Antibody Fv variants against a DUF4398 domain-containing protein

The binder covers a largely helical, charge-rich face of the target, a DUF4398 domain-containing protein, together with an acidic loop near its C-terminus. All structures and binding effects described here are computed, and none is measured.

Target sequence: MAGDVKNESSVHVALMLYKARALRTLGLNTAAREVLTAALRKKRGRSEELLRALRYERACLYEDLGQHRRARSEFEKLYAEAPDYEDVAKRLGL

Starting Fv: VH: EVQLVESGGGLVQPGGSLKLSCAASGFTFSDSAMNWVRQAPGKGLEWVARIRTKPYRYDTYYADSVKDRFTISRDDSKNTAYLQMNNLKTEDTAVYYCAREPYGYLHAFDYWGQGTLVTVSS VL: QTVVTQEPSLTVSPGGTVTLTCGSSTGAITGSYRVNWVQQKPGQAPRGLIGTTDNKLSGTPARFSGSLLGGKAALTLSGVQPEDEAEYYCLLTYNGGYVFGGGTKLTVL

The two are predicted to dock like this:
Amino acid sequence: MAGDVKNESSVHVALMLYKARALRTLGLNTAAREVLTAALRKKRGRSEELLRALRYERACLYEDLGQHRRARSEFEKLYAEAPDYEDVAKRLGL
Amino acid sequence: EVQLVESGGGLVQPGGSLKLSCAASGFTFSDSAMNWVRQAPGKGLEWVARIRTKPYRYDTYYADSVKDRFTISRDDSKNTAYLQMNNLKTEDTAVYYCAREPYGYLHAFDYWGQGTLVTVSS
Amino acid sequence: QTVVTQEPSLTVSPGGTVTLTCGSSTGAITGSYRVNWVQQKPGQAPRGLIGTTDNKLSGTPARFSGSLLGGKAALTLSGVQPEDEAEYYCLLTYNGGYVFGGGTKLTVL
Repeated sequence: MAGDVKNESSVHVALMLYKARALRTLGLNTAAREVLTAALRKKRGRSEELLRALRYERACLYEDLGQHRRARSEFEKLYAEAPDYEDVAKRLGL
Repeated sequence: EVQLVESGGGLVQPGGSLKLSCAASGFTFSDSAMNWVRQAPGKGLEWVARIRTKPYRYDTYYADSVKDRFTISRDDSKNTAYLQMNNLKTEDTAVYYCAREPYGYLHAFDYWGQGTLVTVSS
Repeated sequence: QTVVTQEPSLTVSPGGTVTLTCGSSTGAITGSYRVNWVQQKPGQAPRGLIGTTDNKLSGTPARFSGSLLGGKAALTLSGVQPEDEAEYYCLLTYNGGYVFGGGTKLTVL
């Protein structure tokens, strides 16, 4: 595990992901997307796993909000990094 | 406090059907994805099926070994997950566990039921 | 088909240190994979130990740690206790579902 600064930043960003998922459960998809966008602008103290989770969640929200071109672009990037990540292959129609 | 109780196992002939239930308590069921995992006698764990939550449109996923024969489903109003098993084969003989996959970024099967035995035999 | 490989068995003395590994047939396990570790003691249902490579779940003793090591996932037990005798499974995400490794039977002598 990284030092204390990364632990604090990791906890903060993970709470943003949890908040976005809670907003999504409430059907507040636009708010959820904006929380994830803000979380993704924080470049420091994030693990690769947490970063991928944020990108995946936002890509799903792009899809739900009708932003299909953006969603596909993000899923293609995730697929290129890890073809077996989540259900990205299925979402790309592969 | 978290409890998962499987039921519906039993003895069935090849080609037969069974429906398993996983009754959940002690947590907000609608917030967790649910999984079925099986263990043949003396063998390791094998993942069988996954069903996601409502925000993910209840998407389902299956191991290749059971695809098109098994159907996972859930009823959030009854806090229960199900596994419909059709066209059963002797290699489907196993203890079937349900496992909770909590909402969050950590993918984990943190709580498991005690299992229900399915025996497929002539 | 993805195959997840673990040592079939390992032996360790009480108080010793042991590392269990988990490899994938599709290549090196990197930070892009979500590796989980599950413990099953004899005659019991499984329980989760580690989520997402290195995150201890509730109730996981401090002597367990998860990591990535040389293209594999690793579960390290430091100061092994007799009650750690169990089968340990790693679990990888795969195309919306999961694949278990074959399991490692840990014997504590």

HC and LC mark the binder's heavy and light chains, each numbered sequentially. Initially, HC CDR2 reaches from target R24 to D87, HC CDR3 lies against the helices bearing target R21 and L50, and the LC loops meet target E49, R52, D84 and E86. Each mutant is made from the running best and compared with it.

1. LC Y33N replaces a CDR1 tyrosine that grazes target E49 and D84. The predicted effect is positive, and the mutant becomes the running best. Asparagine keeps only a faint touch on D84, so the contacts do not explain the gain.

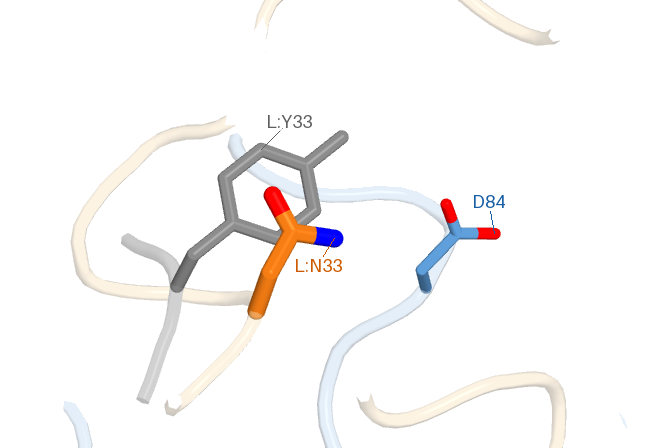
LC Y33N near target D84, with the old side chain gray, the new one orange and target residues blue. Only one of the repeated predictions is pictured each time, with dashes for its possible hydrogen bonds; the text follows the consensus of the predictions, so the two can differ.

2. HC R52M changes a CDR2 arginine that hydrogen-bonds to target Y56 and forms a salt bridge with target D87, close to the like-charged R91. The predicted effect is strongly negative. The complex can no longer be placed reliably. Methionine can supply neither polar bond, which suggests that these help anchor the Fv.

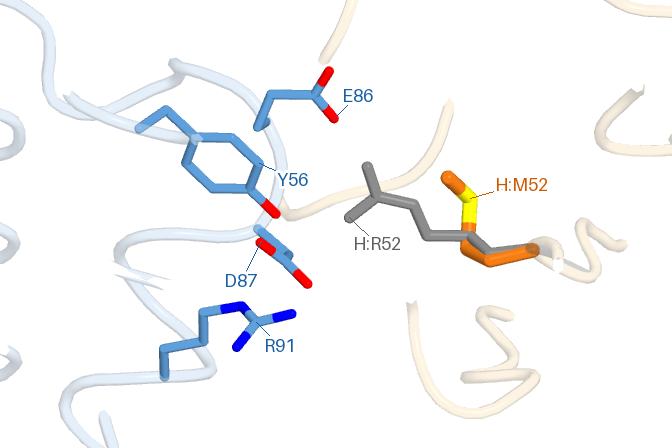
HC R52M laid onto the earlier design's pose, with target Y56, E86, D87 and R91.

3. LC R34V acts on a CDR1 arginine paired with target E86. The result is a large negative predicted effect. Valine makes no lasting contact, and although HC H107 now meets E86, it probably cannot make up for the salt bridge.

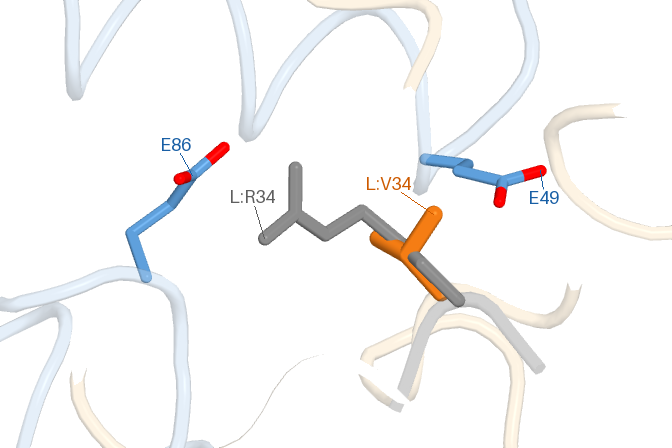
LC R34V with target E49 and E86.

4. LC G31S adds a side chain where CDR1 just brushes target E49. With a positive predicted effect, the replacement is carried forward. Serine rests against E49 and LC R34 gains contact with target Y85, suggesting a snugger fit.

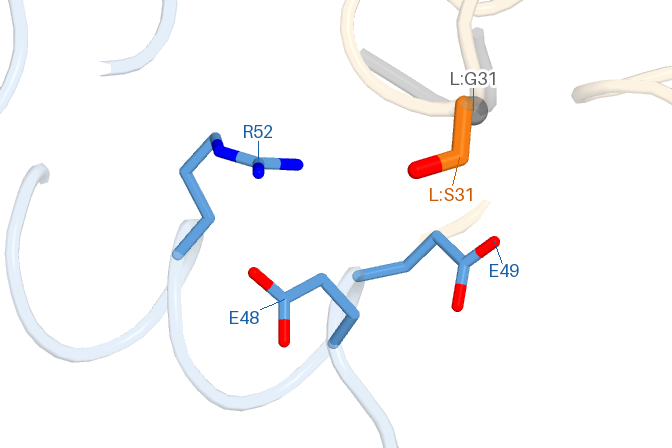
LC G31S with target E48, E49 and R52.

5. LC S32E alters the next serine, which leans on target R52. Here the predicted effect is sharply negative. Glutamate forms a salt bridge with that arginine and reaches target Y85, but HC R50 and HC R52 both lose salt bridges to target E86. The local gain may come at the expense of the heavy chain's grip.

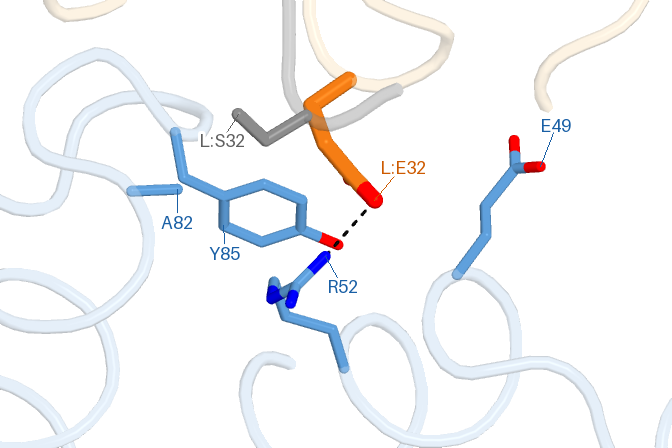
LC S32E with target E49, R52, A82 and Y85.

6. LC T26V swaps a hydroxyl for a methyl on a CDR1 threonine that skims target D84. The predicted effect is negative. Valine has no steady partner, and HC R52 loses its packing against target Y56 and its bridge to E86, so the cost may be indirect.

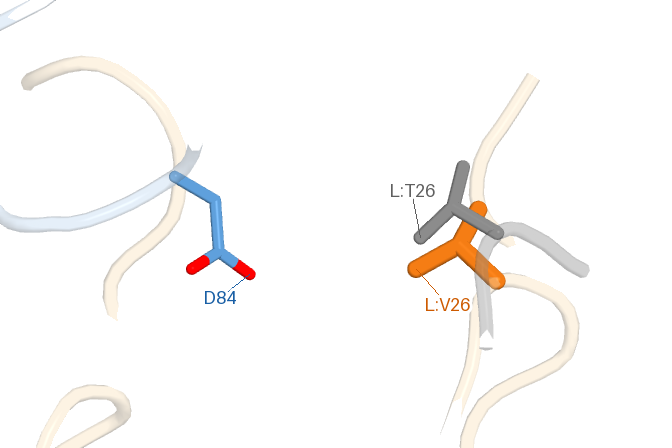
LC T26V with target D84.

7. HC L106A shortens a CDR3 leucine that has no consistent target contact. The effect on predicted binding is strongly negative. Alanine also stays clear of the target, while packing is lost between HC R52 and target Y56 and between HC P55 and target T25. The leucine may support the shape of the binding loops.

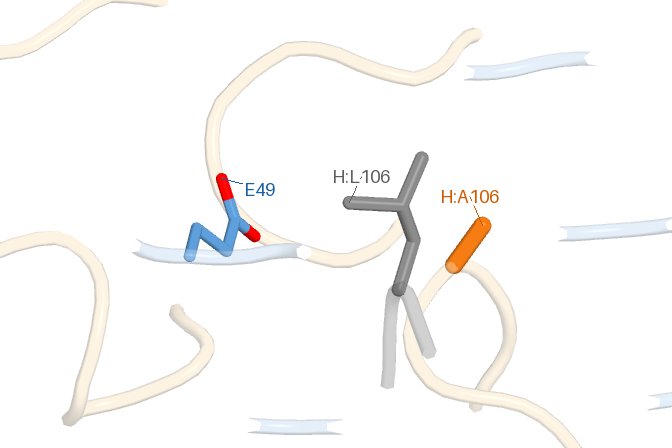
HC L106A with target E49.

8. LC S32W puts an indole in place of the serine beside target R52. The predicted effect is positive, making this the running best. Tryptophan spans target R52, L78, E81, A82 and Y85, and LC S31 now hydrogen-bonds to target R52 through both backbone and side chain. The broad ring probably covers surface that serine leaves open.

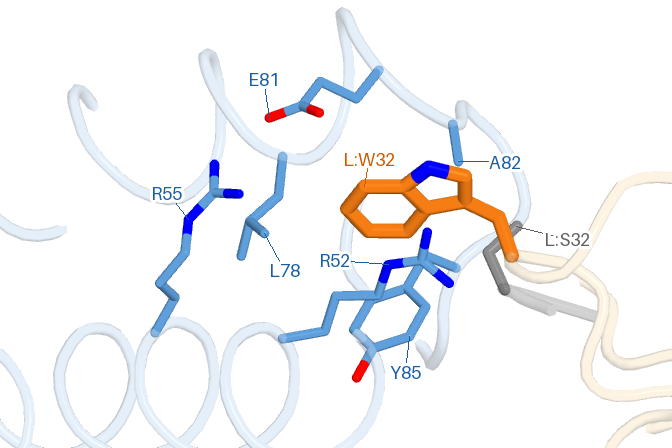
LC S32W with target R52, R55, L78, E81, A82 and Y85.

9. HC R50P exchanges a CDR2 arginine that forms a salt bridge with target E86. This has a negative predicted effect. Proline does not engage the target, and the HC T60 backbone loses its hydrogen bond to target K90. The missing charge, proline's backbone constraint or both could be responsible.

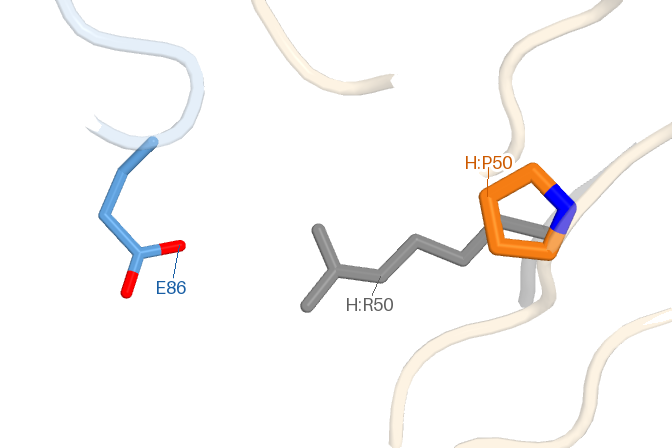
HC R50P with target E86.

10. HC Y105W enlarges a CDR3 ring seated against target A14, E49 and L50. The predicted effect is negative by a wide margin. Tryptophan touches target L17, E49 and L50, but HC R50 loses its bridge to target E86 and HC Y56 its hydrogen bond to target R21. The extra bulk may shift the heavy chain.

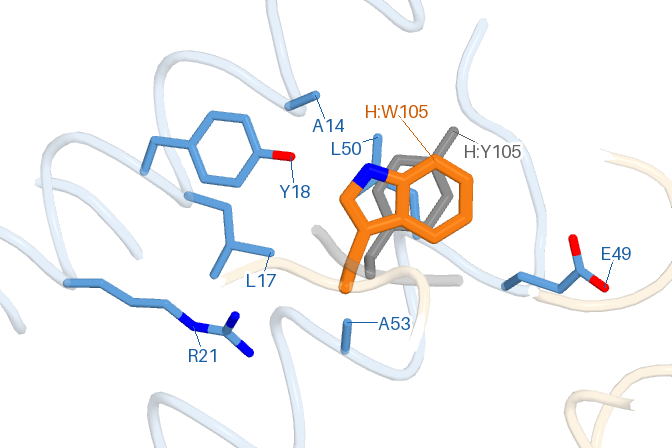
HC Y105W with target A14, L17, E49, L50 and nearby residues.

11. LC N95R replaces a CDR3 asparagine that hydrogen-bonds to the backbones of target E86 and K90. The predicted effect is about neutral, and asparagine stays. Arginine bonds instead to the backbone of target L94, perhaps an even trade.

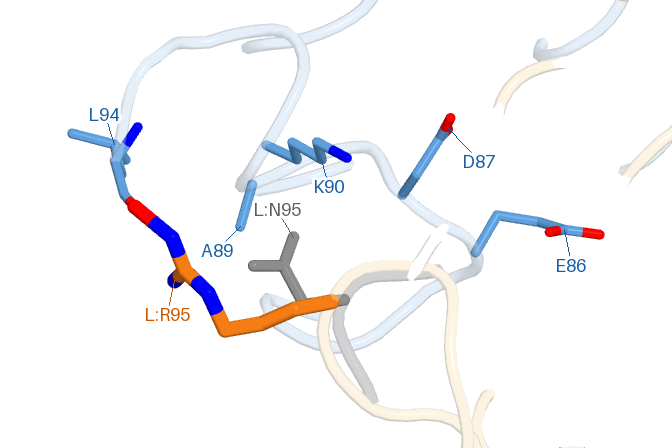
LC N95R with target E86, D87, A89, K90 and L94.

12. HC Y56G removes a CDR2 side chain that hydrogen-bonds to target R21 and E57 and lies along R24. A negative predicted effect follows. Glycine holds no steady contact, and the loss of both ring and hydroxyl is the likely cause.

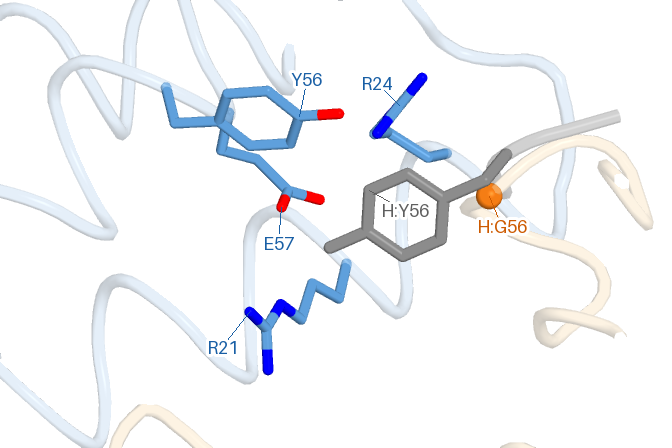
HC Y56G with target R21, R24, Y56 and E57.

13. LC G96T places a branched side chain on a CDR3 glycine whose backbone bonds to that of target E86. The predicted effect comes out negative. Threonine touches target K90, but the backbone bond disappears, as does the bridge from HC R50 to E86. Glycine probably permits a close approach to the acidic loop.

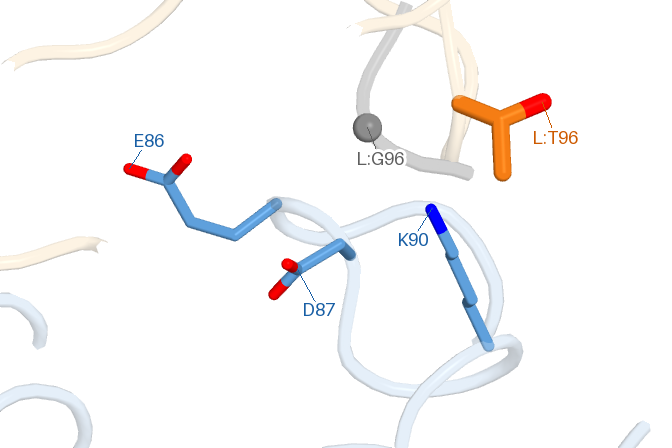
LC G96T with target E86, D87 and K90.

14. LC W32Q substitutes an amide for the ring covering target R52, L78, E81, A82 and Y85. Its predicted effect is strongly negative. Glutamine retains A82 and bonds to the backbone of target D84, while LC S31 loses its backbone bond to target R52. As with glutamate here, a polar bond seems a poor substitute for broad aromatic contact.

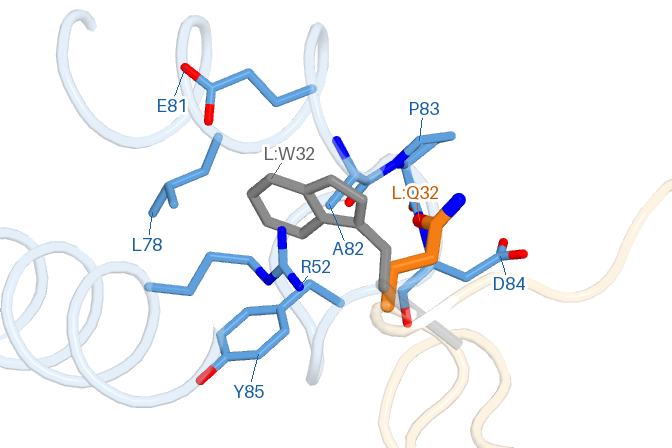
LC W32Q with target R52, L78 and E81 through Y85.

15. LC S31R lengthens the serine that hydrogen-bonds to target R52. The predicted effect is negative. Arginine gives up those bonds for a salt bridge with target E49, apparently an unfavorable exchange.

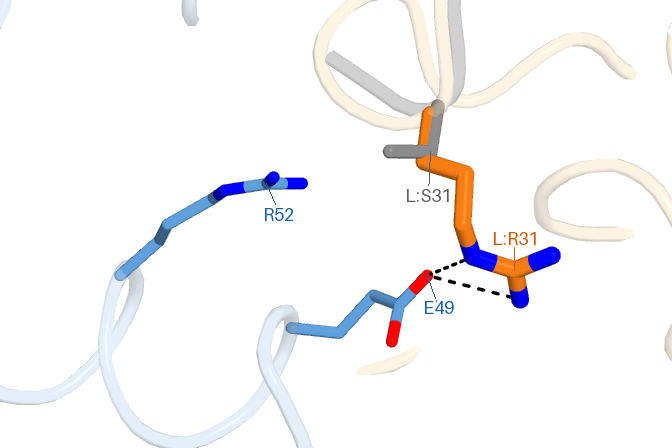
LC S31R with target E49 and R52.

16. HC Y103F takes the hydroxyl from a CDR3 tyrosine lying against target Y18 and R21. Predicted binding is essentially unchanged, so tyrosine remains. Phenylalanine keeps both contacts and adds target L17 and E57, while the hydrogen bonds around R21 change partners. The hydroxyl appears dispensable.

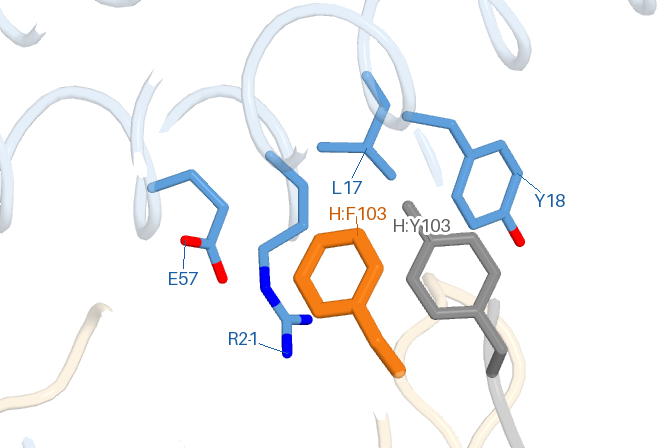
HC Y103F with target L17, Y18, R21 and E57.

17. LC S31Y sets a ring in place of the serine bonded to target R52. The predicted effect is large and negative. Tyrosine loses those bonds and only grazes target E49, and heavy-chain contacts with target T25 and K90 fall away. Taken with glycine and arginine, this suggests that the site suits a small polar side chain.

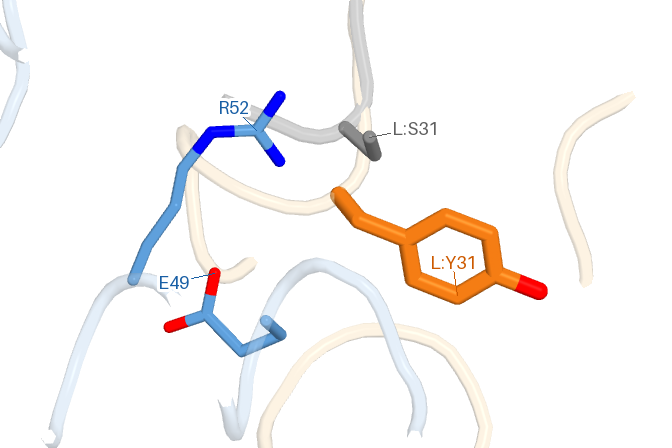
LC S31Y with target E49 and R52.

The best design overall is mutant 8, carrying LC Y33N + G31S + S32W. Relative to the start, the combined predicted effect is strongly positive, and the interface is modelled with confidence.

Final Fv: VH: EVQLVESGGGLVQPGGSLKLSCAASGFTFSDSAMNWVRQAPGKGLEWVARIRTKPYRYDTYYADSVKDRFTISRDDSKNTAYLQMNNLKTEDTAVYYCAREPYGYLHAFDYWGQGTLVTVSS VL: QTVVTQEPSLTVSPGGTVTLTCGSSTGAITSWNRVNWVQQKPGQAPRGLIGTTDNKLSGTPARFSGSLLGGKAALTLSGVQPEDEAEYYCLLTYNGGYVFGGGTKLTVL

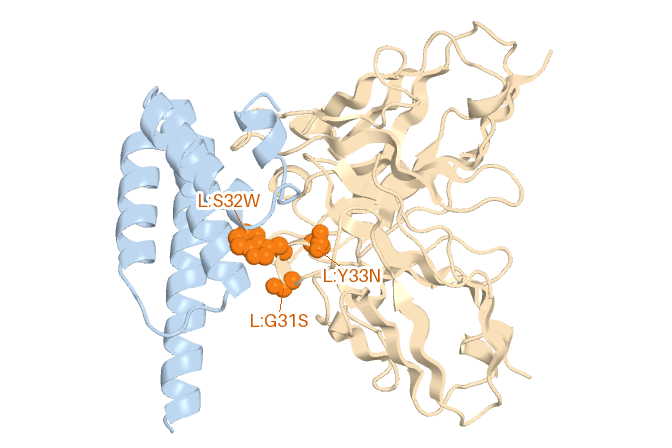
The whole final complex, with the target pale blue, the binder pale orange and the side chains that differ from the start as orange spheres.

Against this target, the predictions favor arginines at HC 50, HC 52 and LC 34, facing the acidic loop at E86 and D87, with glycine at LC 96 bonding to that loop's backbone. In LC CDR1 they favor tryptophan at 32 across the patch between target R52 and Y85, serine at 31 to hydrogen-bond with target R52, and asparagine over tyrosine at 33. Along the helices they favor keeping HC Y56, Y105 and L106, while HC 103 accepts tyrosine or phenylalanine.

The predictions disfavor removing those arginines, adding bulk at LC 31, LC 96 or HC 105, and placing glutamate or glutamine at LC 32. They also argue against assuming that a new salt bridge will help, or that a residue with little direct contact, such as LC T26, is free to change.